The target was a bacterial YCII-related domain-containing protein.

Target sequence: MKKFLVLYQSTVPASEQMRHATPEQAKAGMDAWMSWAGRVGSGIVDMGSPVAAAAKLTGQDQIGAGNSQVGGYSILQAESKDALMGLLKNHPHFMAPGASIEVFEFLPMPGM

Starting minibinder: MRERAEKFLEALEELVEEFKPVAKKLSAKELREEFLEKLKKLFEEYGVGPSAAGPWYLSLYYKIKREKNPEKIIEILEEAKEQMKRMIKAR

This is the structural model for those sequences.
């Protein structure tokens, strides 16, 4: 099994989306995320968390506000990248405005 | 309306407070099931955005699903409430 960091990105911050969602949109999103989690099952290593961009450091003593589009993450496992793409097919995150999903494979350390 | 998420947060805070005294009277399974049922009704009534609420709900769901101690479930609910508060207030 290989592990993957999965980043959920949107062009609209999660807080703004939450403030403007309708009850119908909220229910549909909740149901879709629960259905997805059920399909992935043991492929979920860490359900993750919603996040908000907090800061960006670009050099010594250079601290910015952070403007990443990342609003959440998960850690998944699969036999391969291709198998992982199958787990992400029709992912509920794509209901979000300007949605994208970025995937990074964890690189094993020697002796681990 | 921008106030919908704040009303959801207020209702969530009240729901968590409602369950604190019953943690000693319910099994972990009963506590989890009853809380999640009422939480789903809050989402139906107030609505909260799907891209952040989904991950928040999943994280909460799996944490309390794995927990066998009802009093620790209450701690998890408090943490989830605070996380939702921070999400709603982040700009």

Every structure and every effect of a mutation described here was inferred by computation, and none was measured.

Round one was p.Met84Val, and the variant's predicted affinity for the target decreased. The mutation put a short, branched side chain in the binder's fourth helix. Neither the starting design nor the variant docked convincingly, so there were no contacts to explain the drop. The starting design remained the template, the best design so far.

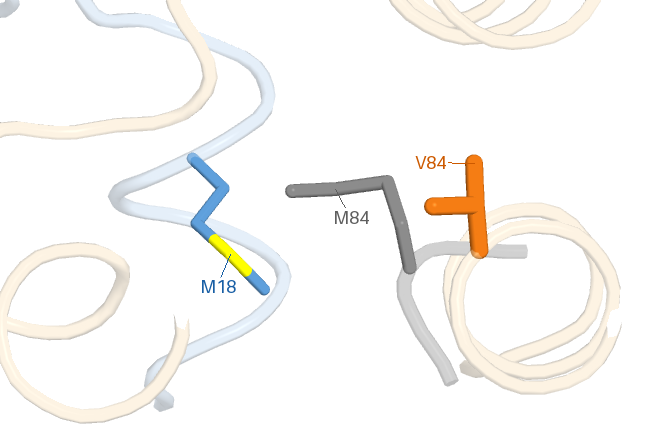
The p.Met84Val site beside target Met18, with the old side chain gray, the new one orange and target residues blue, as in all the close-ups. Only one of the repeated predictions is pictured each time, with dashes for its possible hydrogen bonds; some don't hold up in repeat predictions, and the text doesn't count them.

Next came p.Ser51Tyr, in the binder's third helix. The predicted call: essentially no change in binding. Unlike the template, this variant gave a readable pose, with the tyrosine lying against target Gln17, Met95 and Ala96 and hydrogen bonding to the Met95 backbone. Those plausible contacts brought no clear gain, and the serine stayed.

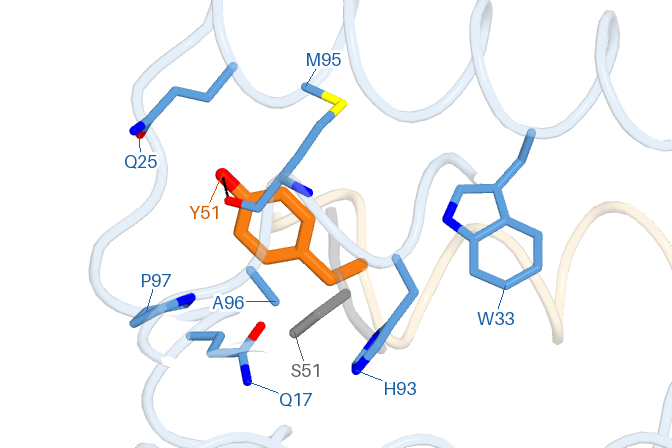
The p.Ser51Tyr site with target Gln17, His93, Met95 and Ala96.

In round three, the predicted effect of p.Leu58Phe was weaker binding. A rigid aromatic ring replaced a smaller aliphatic side chain in the third helix. With no reliable pose before or after, crowding could only be a guess, and the template was unchanged.

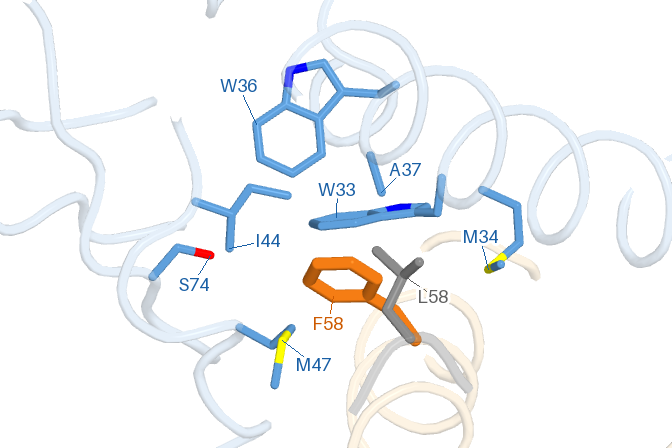
The p.Leu58Phe site with target Trp33, Met34, Ala37 and Met47.

Judged against the template, p.Ala53Ile had a looser predicted hold on the target. It too added hydrophobic bulk to the third helix, and it too left the binding mode unresolved. The alanine was kept.

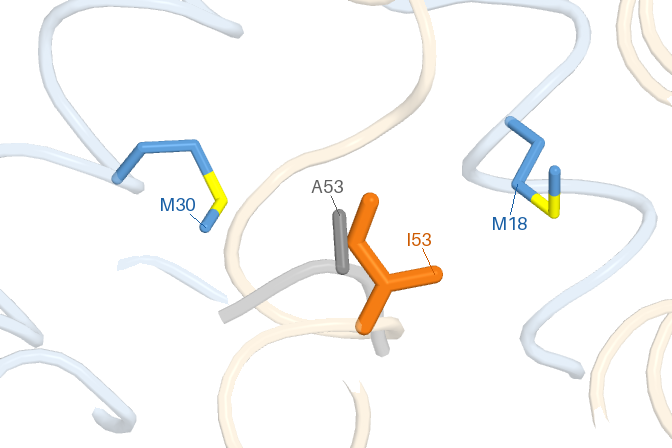
The p.Ala53Ile site with target Met18 and Met30.

Round five combined p.Glu44Trp, p.Glu45Trp and p.Gly47Leu, which together were predicted to be detrimental to binding. Two acidic residues in the binder's second helix became large aromatics, and the following loop lost a glycine. All that extra hydrophobic surface produced no dependable pose. The set was dropped, with no way to assign blame within it.

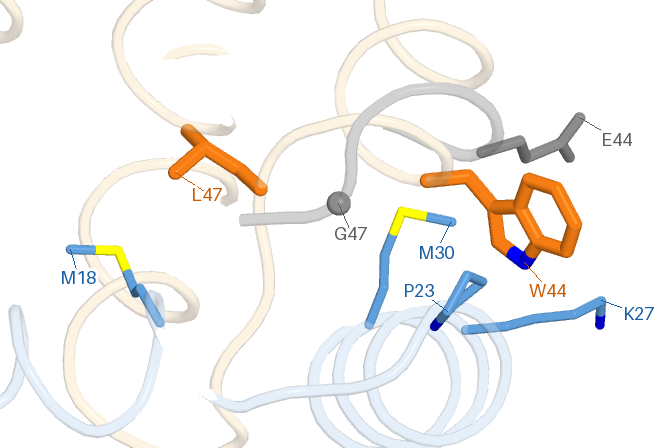
The p.Gly47Leu and p.Glu44Trp sites with target Met18, Pro23, Lys27 and Met30, the old binder laid onto the new pose.

With p.Gly47Val alone, predicted affinity decreased, and again there was no trustworthy interface to inspect. Glycine allows backbone angles that valine and leucine resist, so the binder's loop may have needed that freedom. The glycine stayed.

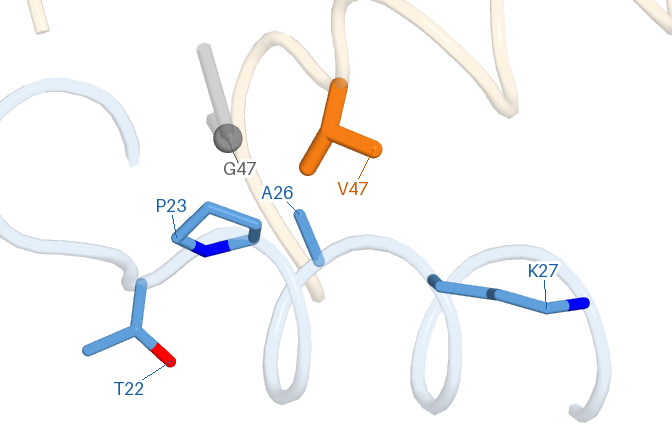
The p.Gly47Val site with target Thr22, Pro23, Ala26 and Lys27.

Round seven looked at p.Ala52Leu. The predicted call: reduced binding. This enlarged another small side chain in the third helix, but the docking remained too uncertain to show why it hurt. The starting design was still the template.

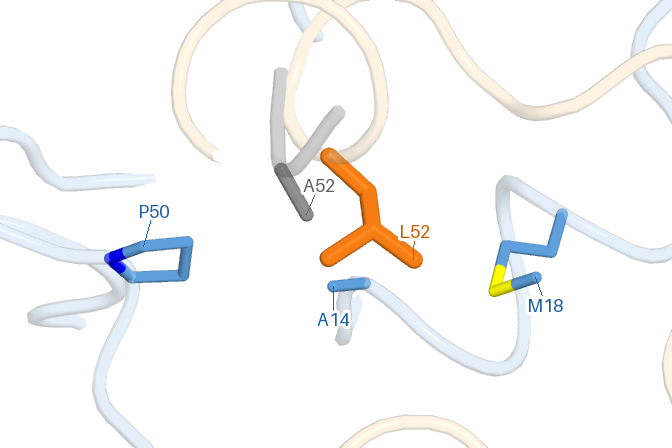
The p.Ala52Leu site with target Ala14, Met18 and Pro50.

In round eight, the predicted effect of p.Pro55Leu was much stronger binding. Where the template had no settled pose, the variant had one, with the leucine nestled among target Tyr8, Trp33, Met47, Ser49, Pro50 and Gly72. That largely nonpolar pocket suited a hydrophobic side chain with some reach. Removing proline also restored a backbone amide hydrogen, which may have steadied the third helix. This variant became the template.

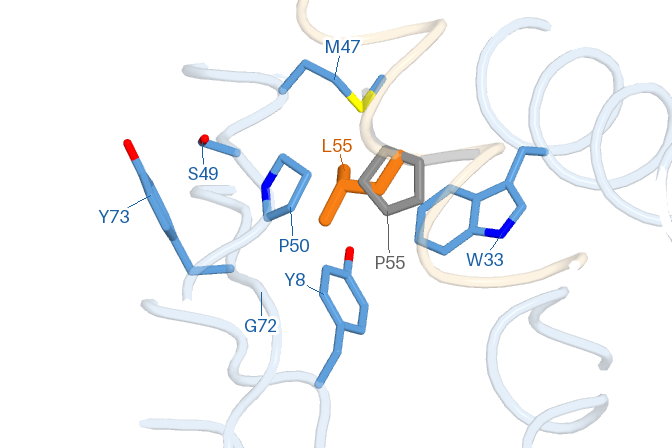
The p.Pro55Leu site with target Tyr8, Trp33, Met47, Ser49, Pro50 and Gly72.

Judged against that new template, the combination of p.Phe43Gly, p.Met84Lys and p.Met87Phe had a far looser predicted hold. Binder Phe43 had rested on target Met30, which the glycine hardly reached. Both binder methionines had leaned on target Met18, and Met87 on target Pro50 too, but neither replacement kept a stable contact.

Elsewhere, binder Gln83 left target Ser49 and Pro50, the binder's Ala90 backbone lost its hydrogen bond to target Ser15, and binder Glu44 came near the like charge of target Asp31. New packing by binder Ala52 and Ala53 did not compensate. Losing several hydrophobic supports at once was a plausible cause, and the set was discarded.

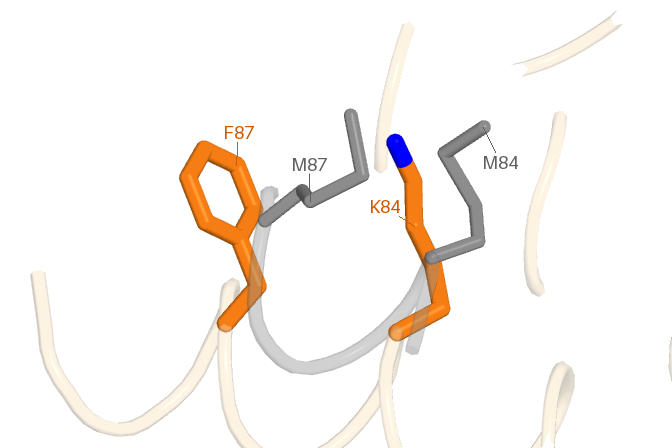
The p.Met87Phe and p.Met84Lys sites, the old binder laid onto the new pose, with no target residue close enough to be drawn.

Applied to this binder, p.Ile88Val was predicted to be about neutral. Both side chains, in the fourth helix, only grazed target Ser15, Met18 and Arg19, so trimming a carbon probably gave up little. Binder Arg91 moved near the like charge of target Arg19 without an evident penalty. The isoleucine was retained.

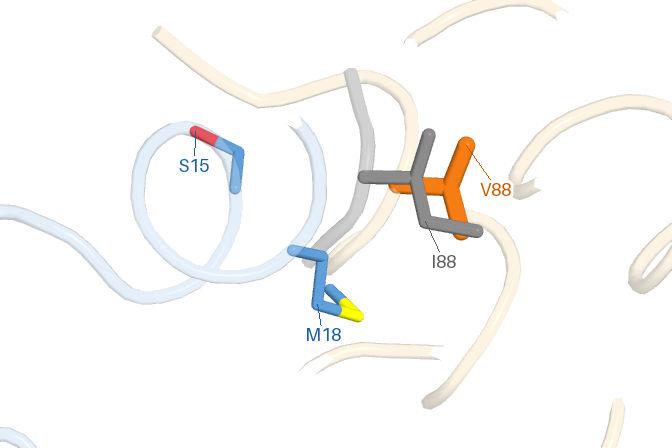
The p.Ile88Val site with target Ser15 and Met18.

Round eleven brought p.Ala52Phe, p.Tyr57Leu and p.Met84Ile, and predicted affinity fell sharply. Binder Ala52 had only brushed the target, whereas the phenylalanine spread across a patch including target Tyr8, Ala14, Gln17, Pro50 and His93. But binder Tyr57 had covered target Met30 and Met34, and the leucine merely skimmed Met30. The isoleucine lost the methionine's contact with target Met18.

Binder Gln83 again left target Ser49 and Pro50, and binder Met87 left that proline as well, while a few contacts formed elsewhere. The ring may have shifted the binder, or the other losses may have dominated. Either way, one well-surrounded side chain did not make a better design, and the template stood.

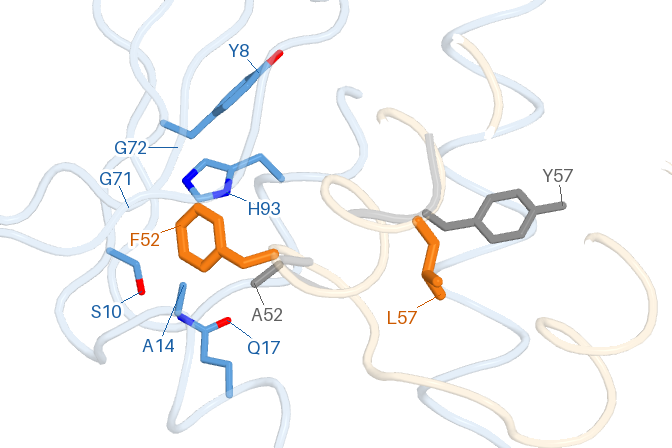
The p.Ala52Phe and p.Tyr57Leu sites with target Tyr8, Ala14, Gln17 and His93.

Then we came to p.Leu58Met. The predicted call: enhanced binding. The leucine, in the third helix, had packed against target Trp33, Met34, Ala37 and Met47, and the methionine kept all of these except Ala37. The contacts alone therefore did not explain the gain. Perhaps a flexible, unbranched chain fitted better among the tryptophan and methionines, which would also agree with the earlier setback for phenylalanine here. Met58 joined the template.

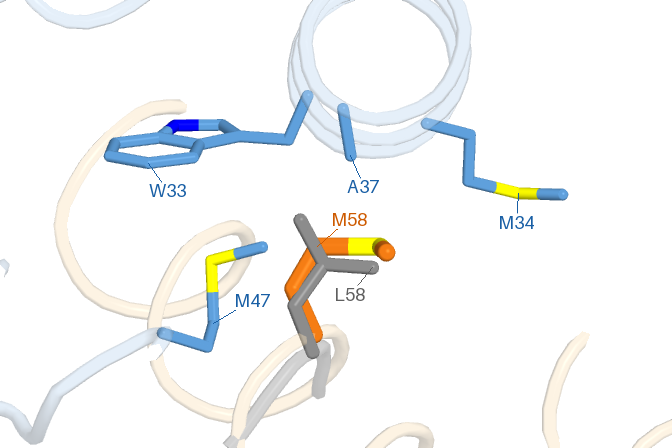
The p.Leu58Met site with target Trp33, Met34, Ala37 and Met47.

The expected effect of p.Glu44Val was binding that was neither stronger nor weaker. The glutamate, in the second helix, had lain against target Lys27 without a salt bridge, and the valine made only glancing contact with target Pro23 and Lys27. A hydrogen bond from the binder's Arg91 backbone to target Ser15 also disappeared. Neither interaction seemed to carry much weight, and the template kept its glutamate.

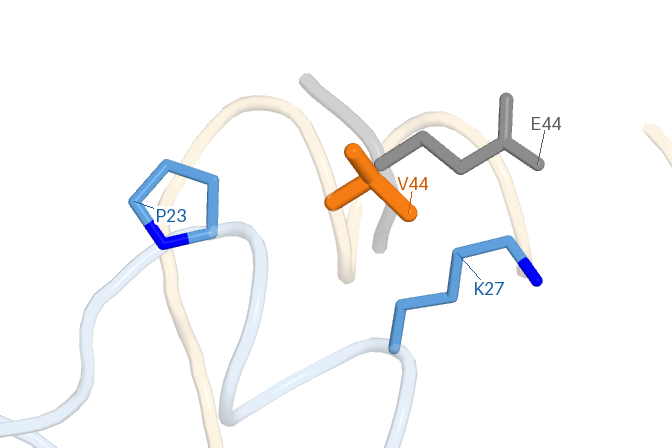
The p.Glu44Val site with target Pro23 and Lys27.

Judged against the template, p.Tyr57Val had a much looser predicted hold. The valine still touched target Met30 but no longer reached Met34. Binder Tyr61 picked up Met34 and binder Trp56 met target Pro50, yet binder Gln83 and Met84 lost their contacts, and binder Glu44 approached target Asp31.

This round isolated position 57, and it echoed the set containing p.Tyr57Leu. A broad aromatic ring spanning both target methionines probably helped seat the whole binder, which smaller aliphatic side chains could not do. The tyrosine stayed.

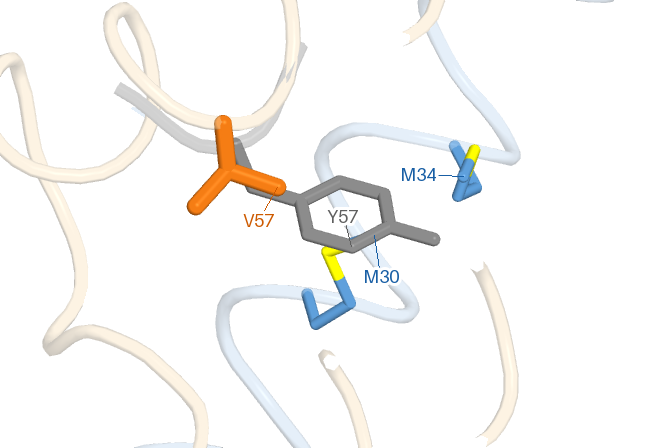
The p.Tyr57Val site with target Met30 and Met34.

Applied together, p.Glu3Asp, p.Arg4Asn and p.Val48Ile were predicted to be beneficial. Near the binder's N-terminus, Glu3 had made no lasting contact, whereas the aspartate lay against target Arg19 and formed a salt bridge with it. Binder Arg4 had hydrogen bonded to the target's Ala21 backbone and packed on Thr22 and Pro23, while the asparagine only brushed target Met18 and Arg19. In the loop before the third helix, isoleucine kept the valine's contact with target Met18.

Binder Ala5 also settled against target Arg19, and binder Ala53 against Met18. Better charge pairing and snugger packing were both reasonable explanations, but no mutation could be credited alone. All three entered the template.

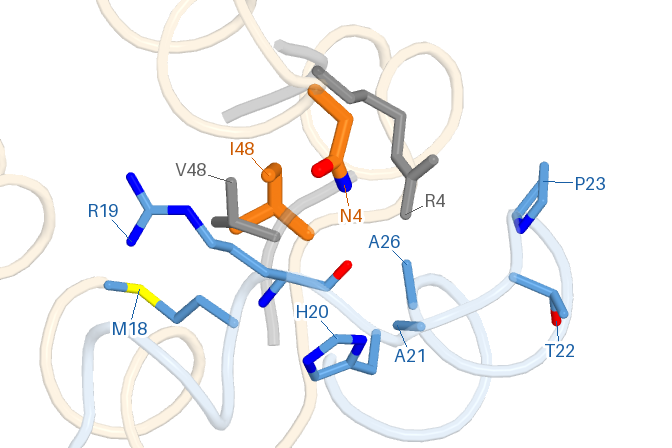
The p.Arg4Asn and p.Val48Ile sites with target Met18, Arg19, Ala21, Thr22 and Pro23.

On this updated template, p.Glu44Val was tried again, and predicted affinity was maintained. This time the valine packed properly against target Pro23 and Lys27, where the glutamate had met only Lys27. The added contact made no appreciable difference, suggesting that this position tolerated either side chain. The mutation was not adopted.

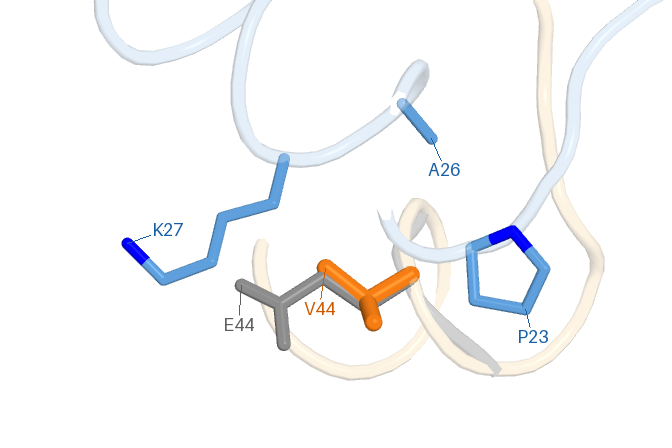
The p.Glu44Val site with target Pro23, Ala26 and Lys27.

Round seventeen looked at p.Leu55Ile, p.Trp56Val and p.Arg91Tyr. The predicted call: greatly reduced binding. The isoleucine kept part of the leucine's pocket but lost target Met47 and Gly72. The valine still touched target Pro50, as the much larger tryptophan had. At the binder's C-terminus, the tyrosine removed a like-charge pairing with target Arg19 and lightly touched target Pro13 and Ser15.

Binder Ala53 and Met84 also came off target Met18, although binder Ala52 moved onto it, and the binder's Ser51 backbone lost a hydrogen bond to target Trp33. Isoleucine branches closer to the backbone than leucine and may have filled the pocket poorly, but the other mutations could have contributed. None was kept.

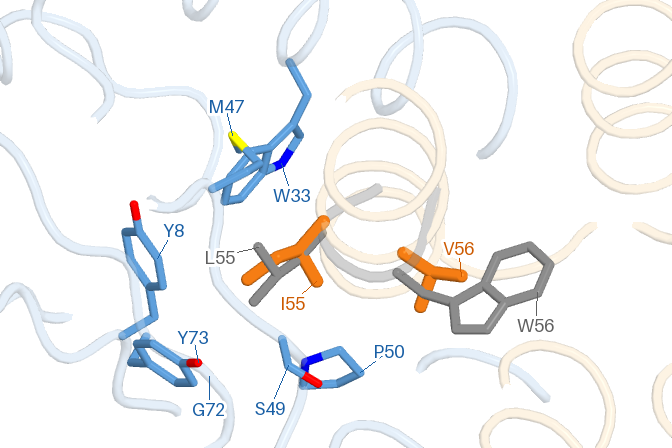
The p.Leu55Ile and p.Trp56Val sites with target Tyr8, Trp33, Met47, Pro50 and Gly72.

The computed effect of p.Ile88Val, repeated on the current template, was little change in binding. Both residues packed on target Met18 and hydrogen bonded through their backbone to target Arg19, a bond that needed no particular side chain. Small shifts elsewhere seemed to balance: binder Asn4, Pro50 and Tyr61 gained contacts, while binder Ser51 lost its bond to target Trp33 and binder Met87 left target Met18. The template was unchanged.

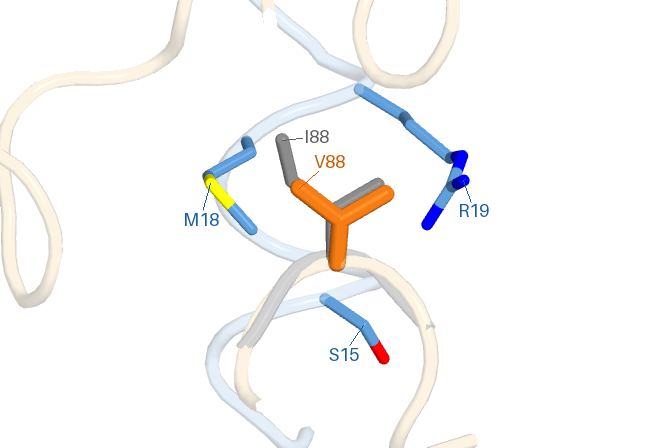
The p.Ile88Val site with target Ser15, Met18 and Arg19.

The best design overall was therefore the one from round fifteen, carrying p.Glu3Asp, p.Arg4Asn, p.Val48Ile, p.Pro55Leu and p.Leu58Met. It had a confidently modelled interface and was predicted to bind far better than the starting design.

Final sequence: MRDNAEKFLEALEELVEEFKPVAKKLSAKELREEFLEKLKKLFEEYGIGPSAAGLWYMSLYYKIKREKNPEKIIEILEEAKEQMKRMIKAR

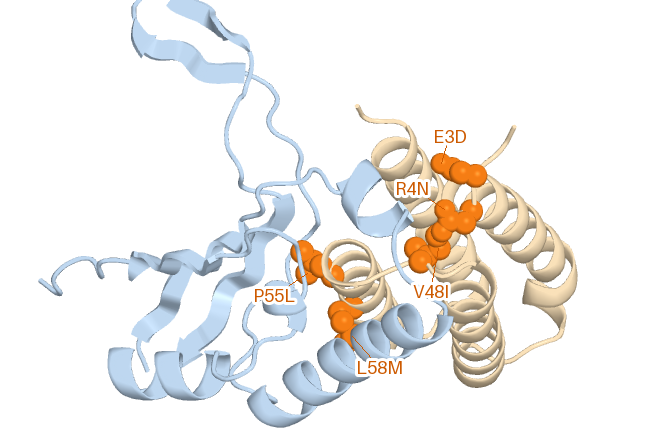
The whole final complex, with the target pale blue, the binder pale orange and the side chains that differ from the start as orange spheres.

So what did this target want? Above all, the predictions favored a hydrophobic face on the binder's third helix: leucine at 55 in the pocket around target Tyr8, Trp33, Met47 and Pro50, tyrosine at 57 across target Met30 and Met34, and flexible methionine at 58 against target Trp33, Met34 and Met47. Each was supported by a single-mutation comparison.

With less direct evidence, they favored nonpolar support from binder Phe43 on target Met30, and from binder Ile48, Met84 and Met87 around target Met18. On the polar side, the best design paired binder Asp3 with target Arg19, and binder Gln83 with target Ser49, a hydrogen bond lost in several of the steepest predicted declines.

The predictions argued against proline at binder position 55, smaller aliphatic residues at 57, and replacing Met84. More tentatively, since most of those tests lacked a reliable pose, they disfavored bulk at binder positions 47, 52 and 53 and a ring at 58. Binder positions 44 and 88 accepted valine without benefit. Throughout, the predictions rewarded side chains that fitted the target's methionine-rich surface, and added bulk or extra contacts alone were not enough.